# A nanobody against a Nocardioidaceae peptidase, one change at a time

The starting design is a 119-residue nanobody that sets its three CDR loops against a mostly helical face of a peptidase from Nocardioidaceae. All structures and binding outcomes described here come from computation, not measurement.

Target sequence: MRGPAVLPAVPGRPELPTGRERFDDLALGIVTEIDSRWQDRLGLVEYAVEDTPQIPDDWTSGTVPLSSLVRGSGATPTRLVLFRRPIEHRCETRTDLEAMVLTIVVEQVAELLGIEAEDVDPRYDTGD

Starting binder: QLQLQESGPGLVKPSETLSLTCTVSGGSVSIGLKAWGWIRQPPGKGLEWIGHILHGRIPHYEPSLENRVTISVDTSKNQFSLKLSSVTAADTAVYYCARVRLATGTFHRGQGTLVTVSS

The two are predicted to dock like this:
């Protein structure tokens, strides 16, 4: 069941996006941009958003994980998951959220490629 | 080469403020998407994340410490700092500054500095 109902849309007008939909759209934009730059080297990567994390067996911190990365093999794609609720809890503005998601994606892509994060996306060094 | 060095008093009296500075070379604390933070290790315990600052401006703190902790940046000196107020003996620990990788929860940390809270 969805959250509280919004007033019925006028015919031909789209429904207002939910908070989950806004996060998904933001994340899709960022992952698409970074993936397209590196697609020749990344191979197939599945990007997903989940609301809450499962704690990875190898998680060594007392903090809540913000993402997970499971490397693929053979026909199984690599899977990168962003955890929406922990990420949103750390952000007050859309600008904060964009920076957080970009940071996570760049760091995970850097891990996959075996290169420095600033080489994945120069915004990692410059902020813009 | 990224290098981080902690500095500050090693002894703090109860109820006072613990104040540490991290000097960074080989990277900017204020420009970019890196997170800069503080972790600590109390005697006989594991590492505890205290907090970090993202993009030189977005602080995030461990909820149990949030009321007592401030992390800030001095761009002119390429430093970031920790202030932890109202300390007790429970705050005795080795304190590390670190570059924090948000995606993996891992740290590139300094050598650490022992801070003892004692009368």
């Amino acid at each position: 069941m969805r959250g509280p109902a919004v007033l019925p849309a006028v015919p031909g007008r789209p429904e207002l996006p939910t908070g989950r939909e806004r996060f998904d759209d933001l994340a899709l934009g960022i992952v698409t941009e970074i993936d397209s730059r590196w697609q020749d080297r990344l191979g197939l990567v599945e990007y997903a958003v989940e609301d809450t994390p499962q704690i990875p067996d190898d998680w060594t911190s007392g903090t809540v994980p913000l993402s997970s990365l499971v490397r693929g093999s053979g026909a199984t794609p690599t899977r990168l998951v962003l955890f929406r609720r922990p990420i949103e809890h750390r952000c007050e503005t859309r600008t904060d959220l964009e920076a957080m998601v970009l940071t996570i994606v760049v760091e995970q892509v850097a891990e996959l490629l075996g290169i420095e994060a600033e080489d994945v996306d120069p915004r990692y060094d410059t902020g813009d | 080469q990224l290098q981080l060095q902690e500095s500050g008093p090693g002894l703090v009296k109860p109820s006072e403020t613990l104040s540490l500075t991290c000097t960074v070379s080989g990277g900017s604390v204020s420009i970019g998407l890196k997170a800069w933070g503080w972790i600590r290790q109390p005697p006989g315990k594991g590492l505890e994340w205290i907090g970090h600052i993202l993009h030189g401006r977005i602080p995030h703190y461990e909820p149990s410490l949030e009321n007592r902790v401030t992390i800030s940046v001095d761009t002119s000196k390429n430093q970031f700092s920790l202030k932890l107020s109202s300390v007790t003996a429970a705050d005795t620990a080795v304190y590390y500054c670190a570059r924090v990788r948000l995606a993996t929860g891992t740290f590139h940390r300094g050598q650490g500095t022992l801070v003892t809270v004692s009368s």

Residues are numbered sequentially along each chain, not by an antibody scheme. In CDR1, binder I31, L33 and K34 lie along the target's C-terminal stretch, around Y124. In CDR2, binder R57 forms a salt bridge with target D96, while its neighbours meet target R90, A99 and M100. CDR3 uses its backbone to hydrogen-bond with target S67 and E107, and the binder's framework residue W49 rests on target T63.

Each trial alters the current lead, which at first is the starting design.

## CDR1 and the CDR3 backbone

Binder K34 lies against target Y124 and forms a salt bridge with D125. Were the binder to carry K34->N, how would it fare relative to the current lead?

Likely far worse. The variant has no reliably predicted binding pose, so its contacts cannot be read. Asparagine is short and neutral, and it probably gives up both the charge pairing and the long hydrocarbon stem that lysine lays on the tyrosine.

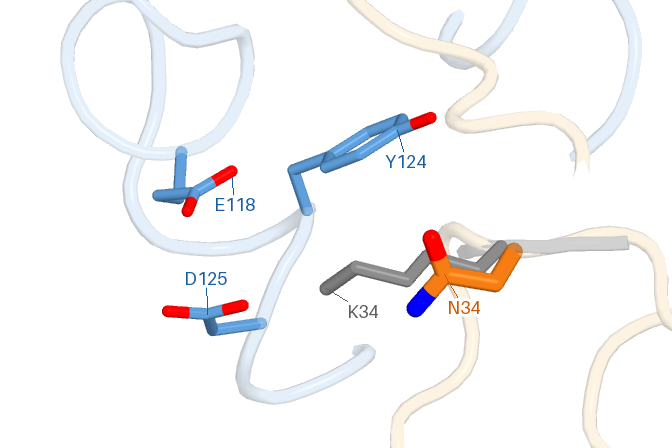
K34->N laid onto the earlier design's pose, with the old side chain gray, the new one orange, and target E118, Y124 and D125 blue. These views use one predicted model apiece and draw its polar contacts as dashes; the text goes by what most predictions agree on, which may be fewer bonds.

Binder G32 only grazes the target from R123 to G127. Can G32->S be regarded as beneficial for engaging the target?

No, it is predicted to be highly detrimental. Serine also makes little contact. Elsewhere, binder L33 gains contacts with target A99 and T103, and binder K34 gains a salt bridge with target E118, so the contacts do not explain the drop. The loop may need a backbone shape that only glycine adopts easily.

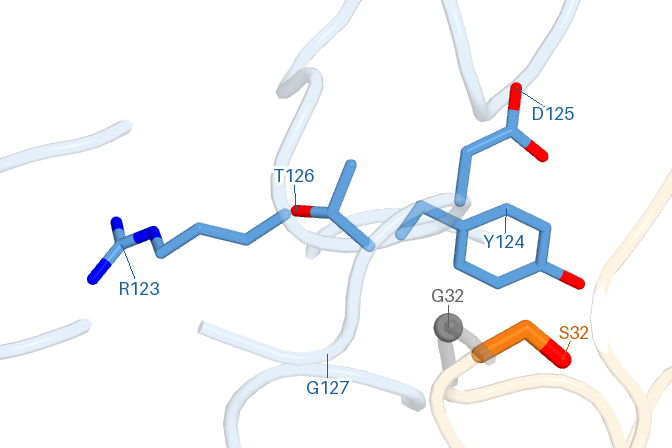
G32->S beside the target stretch from R123 to G127.

Binder A103 nestles against target I104 and Q108, with its backbone hydrogen-bonded to S67 and E107. What happens to affinity when A103->L is introduced?

Predicted affinity falls sharply, and the binder can no longer be placed with confidence. A branched leucine may be unable to sit where the methyl group does without disturbing those backbone bonds.

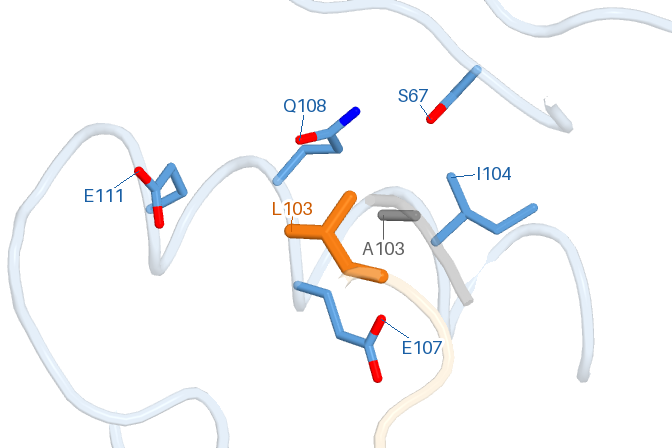
A103->L among target S67, I104, E107, Q108 and E111.

## Facing the target's acids, D96 and E107

Binder I58 leans on target D96. Assuming the I58->D variant were built, would it beat the current lead?

Probably not; it is expected to fall short. The new aspartate sits close to target D96, and binder L54 loses its contact with target M100. Repulsion between the two carboxylates plausibly nudges CDR2 away from the helix.

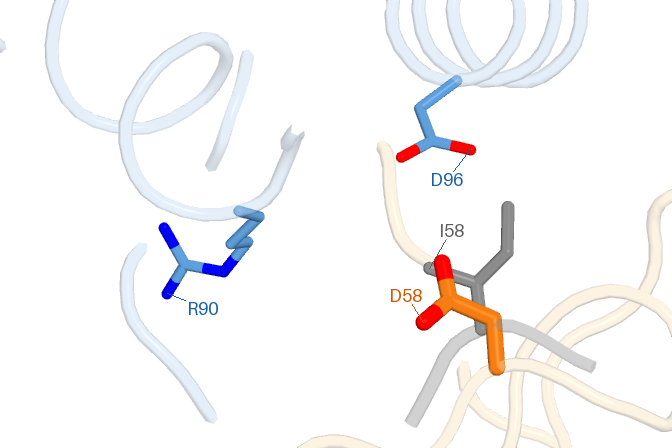
I58->D with target R90 and D96.

Binder R101 rests against target E107. Does R101->Y strengthen the binder's hold on the target?

Yes, modelled binding is stronger, and this variant becomes the current lead. Y101 rests against the same glutamate, so the contacts alone do not explain the gain. Arginine forms no salt bridge there despite its charge, and a stiffer aromatic side chain may provide the packing with less loss of freedom on binding.

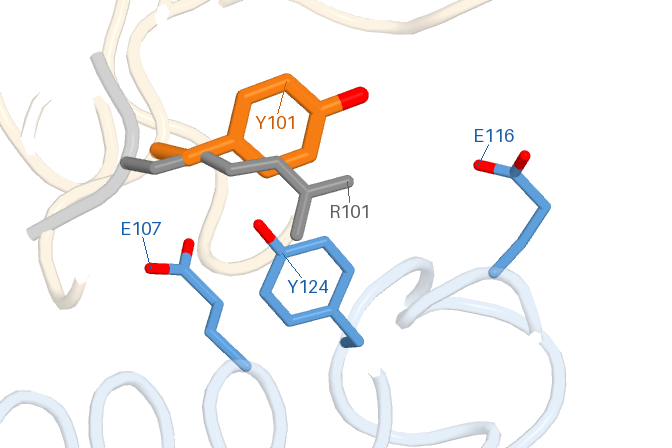
R101->Y with target E107, E116 and Y124.

## CDR1 and CDR3 along the target's helices

In the current lead, binder L33 touches target L102, T103, R123, Y124 and G127, and shares a backbone hydrogen bond with Y124. How would a binder carrying L33->V compare?

Likely worse. Valine keeps that bond and adds contact with target A99 and a backbone bond to T103, a residue that binder L54 now also touches. However, it no longer reaches target R123 or G127. Leucine's reach toward the target's C-terminus seems to be worth more than these additions.

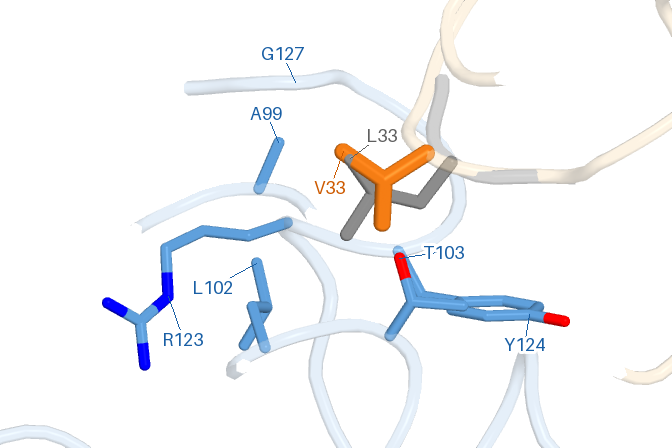
L33->V amid target A99, L102, T103, R123, Y124 and G127.

Binder G32 still just brushes target R123 through G127. Would G32->Y benefit engagement of the target?

No, it is computed to be very harmful, and no dependable pose emerges. Since both a small side chain and a large one fare badly here, the likely requirement is glycine itself, for its backbone freedom or its lack of bulk.

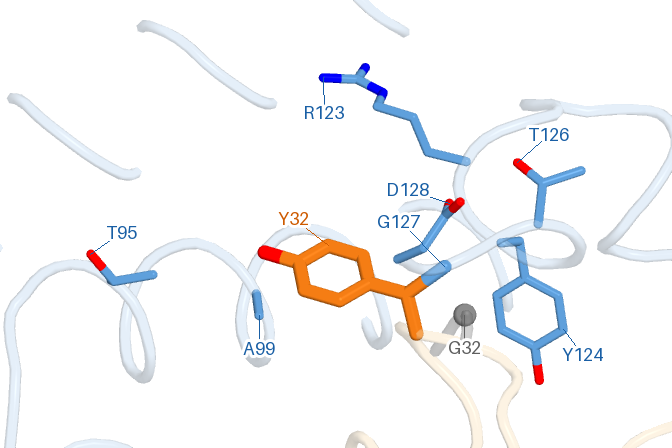
G32->Y near target T95, A99, R123, Y124 and G127.

Binder A103 contacts target I104 and Q108, and in this lead its backbone bonds to E107. What becomes of affinity with A103->P?

It is predicted to fall steeply, leaving the binder's position uncertain. Proline has no backbone NH to donate and restricts the shape of the chain. Either could undo a loop that grips through its backbone.

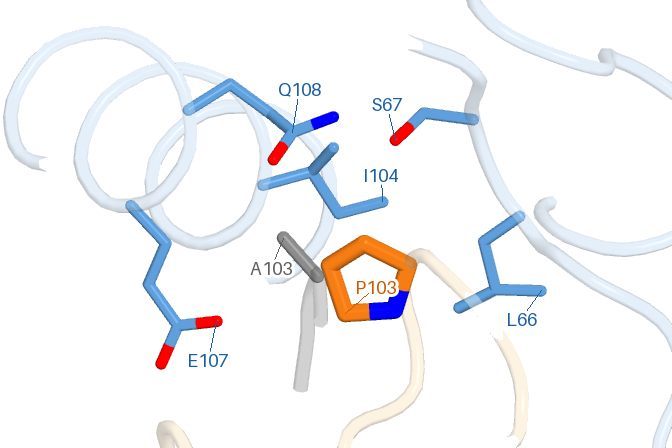
A103->P with target L66, S67, I104, E107 and Q108.

The binder's own L102 sits on target M100 and T103, with its backbone bonded to E107. If the L102->K variant were built, would it outdo the current lead?

Probably not; it is predicted to fall far short, with no trustworthy pose to inspect. The probable cause is that a charged amine is costly to pull out of water and press against a largely nonpolar patch.

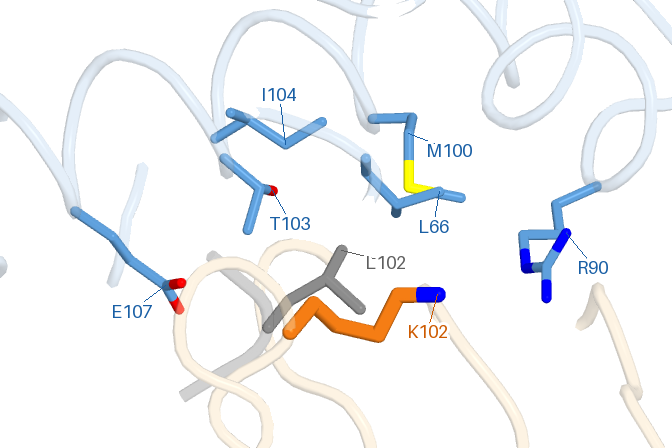
Binder L102->K with target L66, R90, M100, T103, I104 and E107.

Binder R99, which hydrogen-bonds to target Y124 in the starting design, pairs with target E118 in the current lead. Does R99->Y tighten the binder's grip?

No, computed binding gets much weaker. Tyrosine finds no lasting partner on the target, and a new contact between binder W49 and target G62 does not compensate. The swap that helps at position 101 probably hurts here because this arginine puts its charged tip to use.

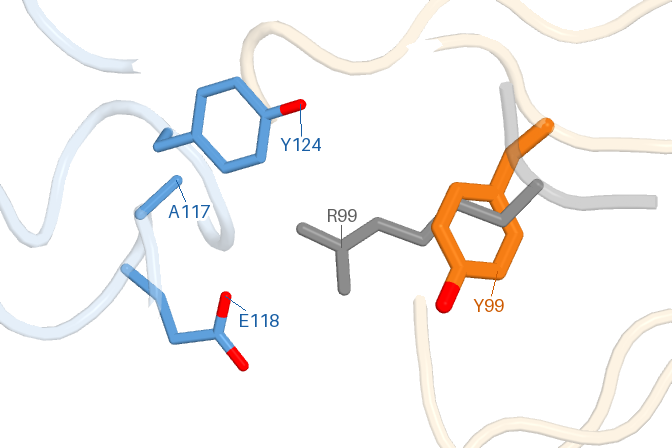
R99->Y with target A117, E118 and Y124.

## CDR2 and the CDR3 contact at Q108

Binder L54 touches target M100. Were the binder to carry L54->F, how would it fare against the target?

Likely better, and the current lead now carries R101->Y + L54->F. The ring spans target A99, M100 and T103. Binder L33 trades its packing on T103 for a backbone hydrogen bond, binder W49 gains target G62, and binder H55 eases off target A99. Broader nonpolar coverage of the helix is the likely source of the gain.

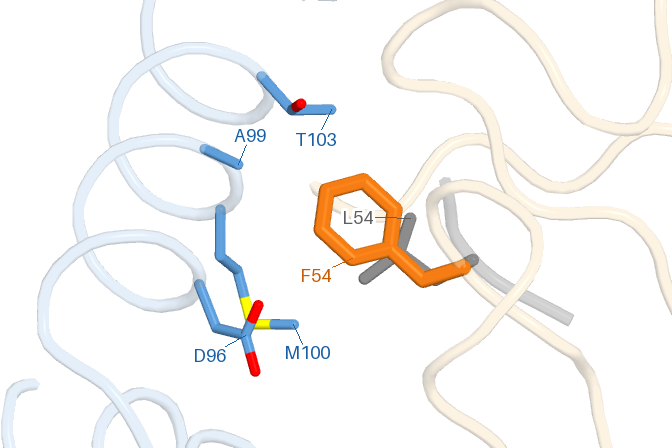
L54->F against target D96, A99, M100 and T103.

Binder A103 now bonds through its backbone to both target S67 and E107, while fitting against I104 and Q108. Can A103->Q be counted as beneficial?

No, the prediction is strongly unfavourable. Glutamine lies along target E107 and Q108 and keeps the backbone bond to E107, but the S67 bond and the I104 contact are gone. The longer side chain apparently cannot reproduce alanine's close fit.

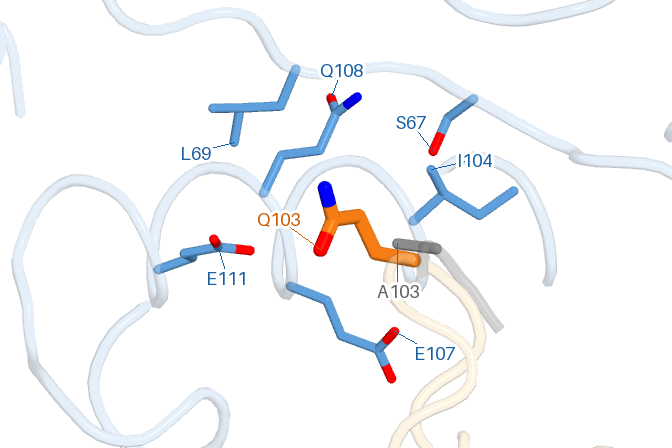
A103->Q with target S67, L69, I104, E107, Q108 and E111.

Binder H60 lies against target R90. What happens to affinity when H60->D is introduced?

Predicted affinity holds about steady, and the current lead keeps histidine. Aspartate forms a salt bridge with target R90 in place of the packing. The attraction may only just repay the lost contact and the cost of stripping water from two charges.

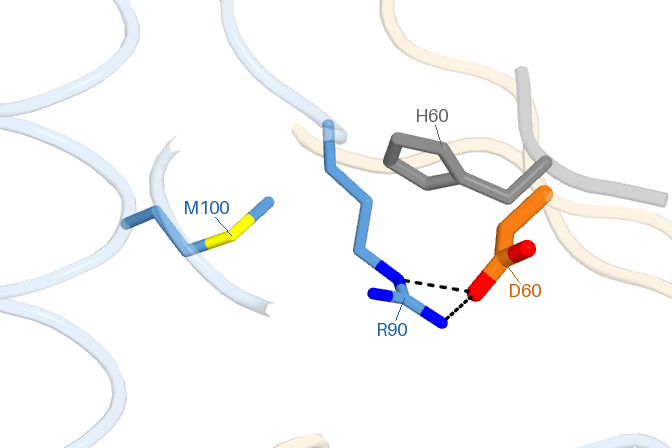
H60->D with target R90 and M100.

Binder A103 retains its contacts with target I104 and Q108 and its backbone bonds to S67 and E107. Assuming A103->Y were built, would it beat the current lead?

Probably not; it is expected to bind less well. Tyrosine preserves the backbone bonds, lies along target E107, Q108 and E111, and hydrogen-bonds to E111. It loses target I104, however, and binder W49 loses target G62. The preserved and added bonds may explain why tyrosine costs less than leucine, proline or glutamine, so size alone does not set the penalty.

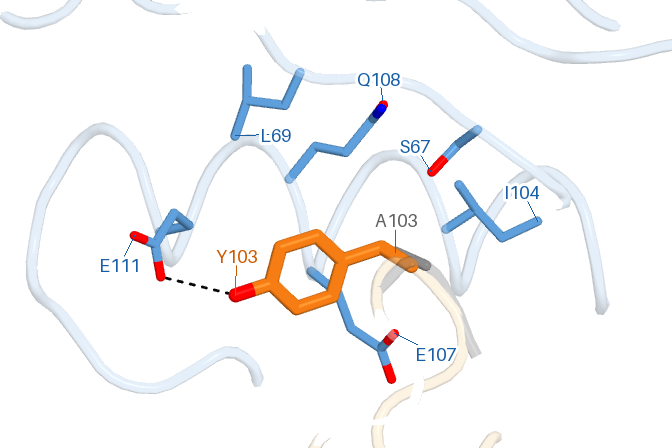
A103->Y with target S67, L69, I104, E107, Q108 and E111.

## Along the target helix from A99 to E107

Binder H55 makes only glancing contact with target A99 and G127. Does H55->D strengthen binding?

No, binding is predicted to weaken. Aspartate makes no consistent contact, and so little is lost that the contacts hardly explain the result. One possibility is that an added negative charge is unwelcome on a target face already rich in acids.

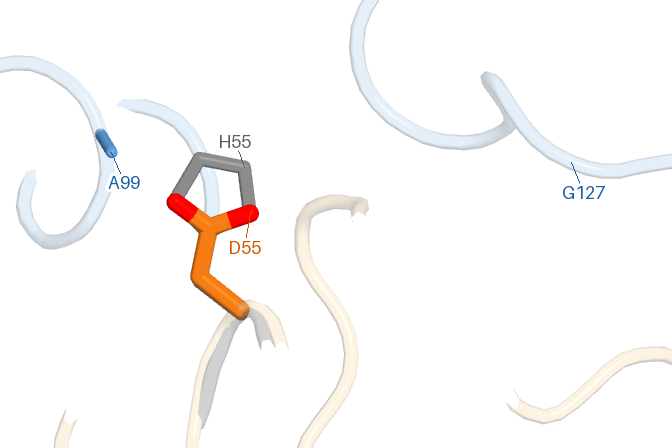
H55->D near target A99 and G127.

Binder L33 fits against target L102, R123, Y124 and G127, with backbone bonds to T103 and Y124. How would L33->S fare relative to the current lead?

Likely worse. Serine keeps the backbone bonds, touches target T103 and Y124, and adds a side-chain hydrogen bond to T103. It gives up target L102, R123 and G127, while binder W49 loses target G62. As with valine, an extra hydrogen bond does not seem to replace leucine's nonpolar reach.

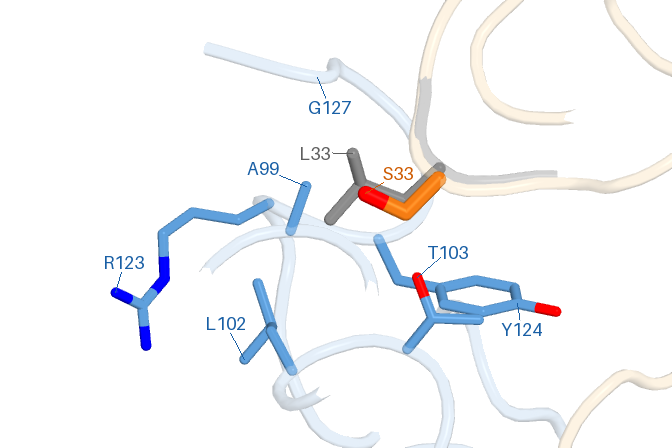
L33->S amid target A99, L102, T103, R123, Y124 and G127.

Binder F54 covers target A99, M100 and T103. Is F54->V beneficial for engaging the target?

No, it is modelled as severely detrimental. Valine has no stable contact with the target. Binder L33 also loses its bond to target T103 and its contact with R123, and binder W49 loses target G62, although binder I58 picks up target E92. Phenylalanine, leucine and valine rank in order of size, which suggests that this position must reach the helix and may help seat its neighbours.

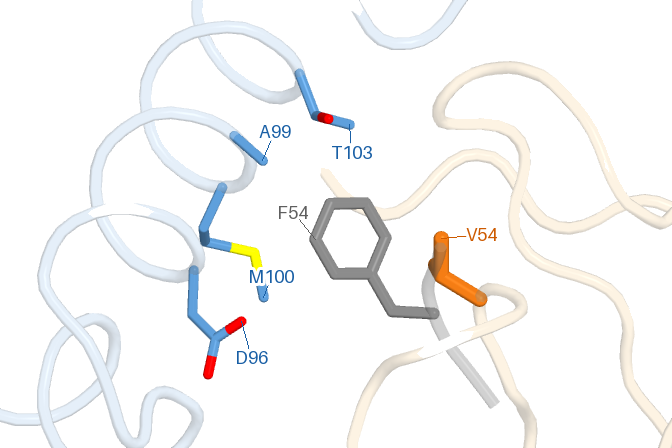
F54->V opposite target D96, A99, M100 and T103.

Binder V100 scarcely meets target E107. What does V100->I do to affinity?

Computed affinity stays roughly level, so valine remains. Isoleucine makes no persistent contact with the target, and its extra carbon probably has little to act on.

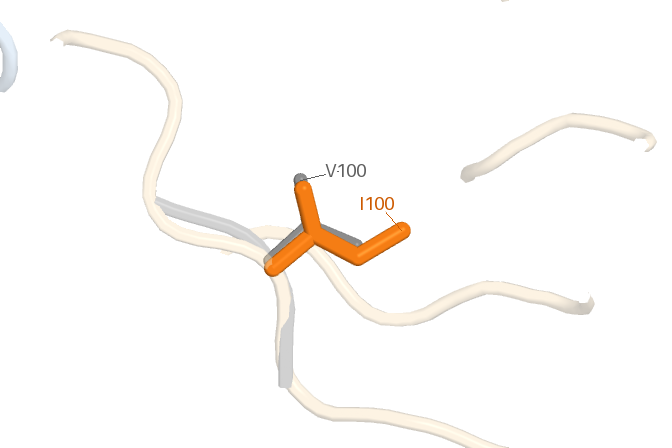
V100->I, with no target residue close enough to be drawn.

## The whole interface

The best design overall carries R101->Y + L54->F. It is predicted to bind far better than the starting design, and its interface is modelled with confidence.

Final binder: QLQLQESGPGLVKPSETLSLTCTVSGGSVSIGLKAWGWIRQPPGKGLEWIGHIFHGRIPHYEPSLENRVTISVDTSKNQFSLKLSSVTAADTAVYYCARVYLATGTFHRGQGTLVTVSS

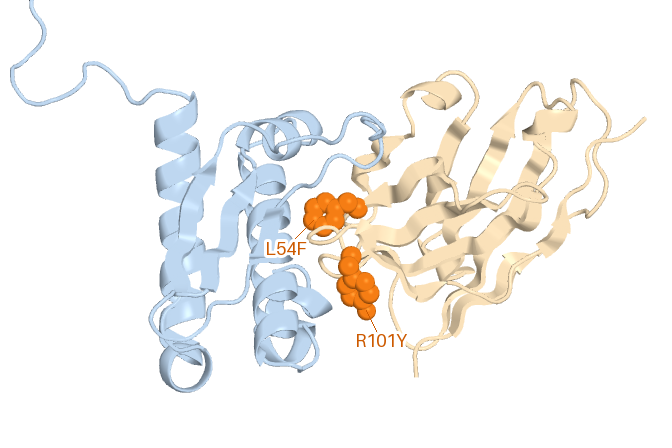
The final complex, with the target pale blue, the binder pale orange, and the changed side chains F54 and Y101 as orange spheres.

The predictions favour aromatic side chains at two places along the target helix: phenylalanine at binder position 54, over target A99, M100 and T103, and tyrosine at position 101, against target E107. In CDR3 they also favour a nonpolar leucine at 102, on target M100, and alanine at 103, beside target I104, with the loop's backbone bonded to target S67 and E107. Arginine is preferred at 99, where it can reach target Y124 or E118.

At the target's C-terminus, the favoured binder has glycine at 32, a full-length leucine at 33, and lysine at 34 to pair with target D125. Binder position 60 accepts histidine or aspartate, and position 100 valine or isoleucine. Binder I31, W49 and R57 also contact the target, but no trial tests them.

The predictions disfavour acids at binder positions 55 and 58, lysine at 102, shorter side chains at 33, 34 and 54, and every replacement tried for G32, R99 and A103. On this target, a new hydrogen bond or salt bridge brings no predicted gain when it comes at the cost of close packing.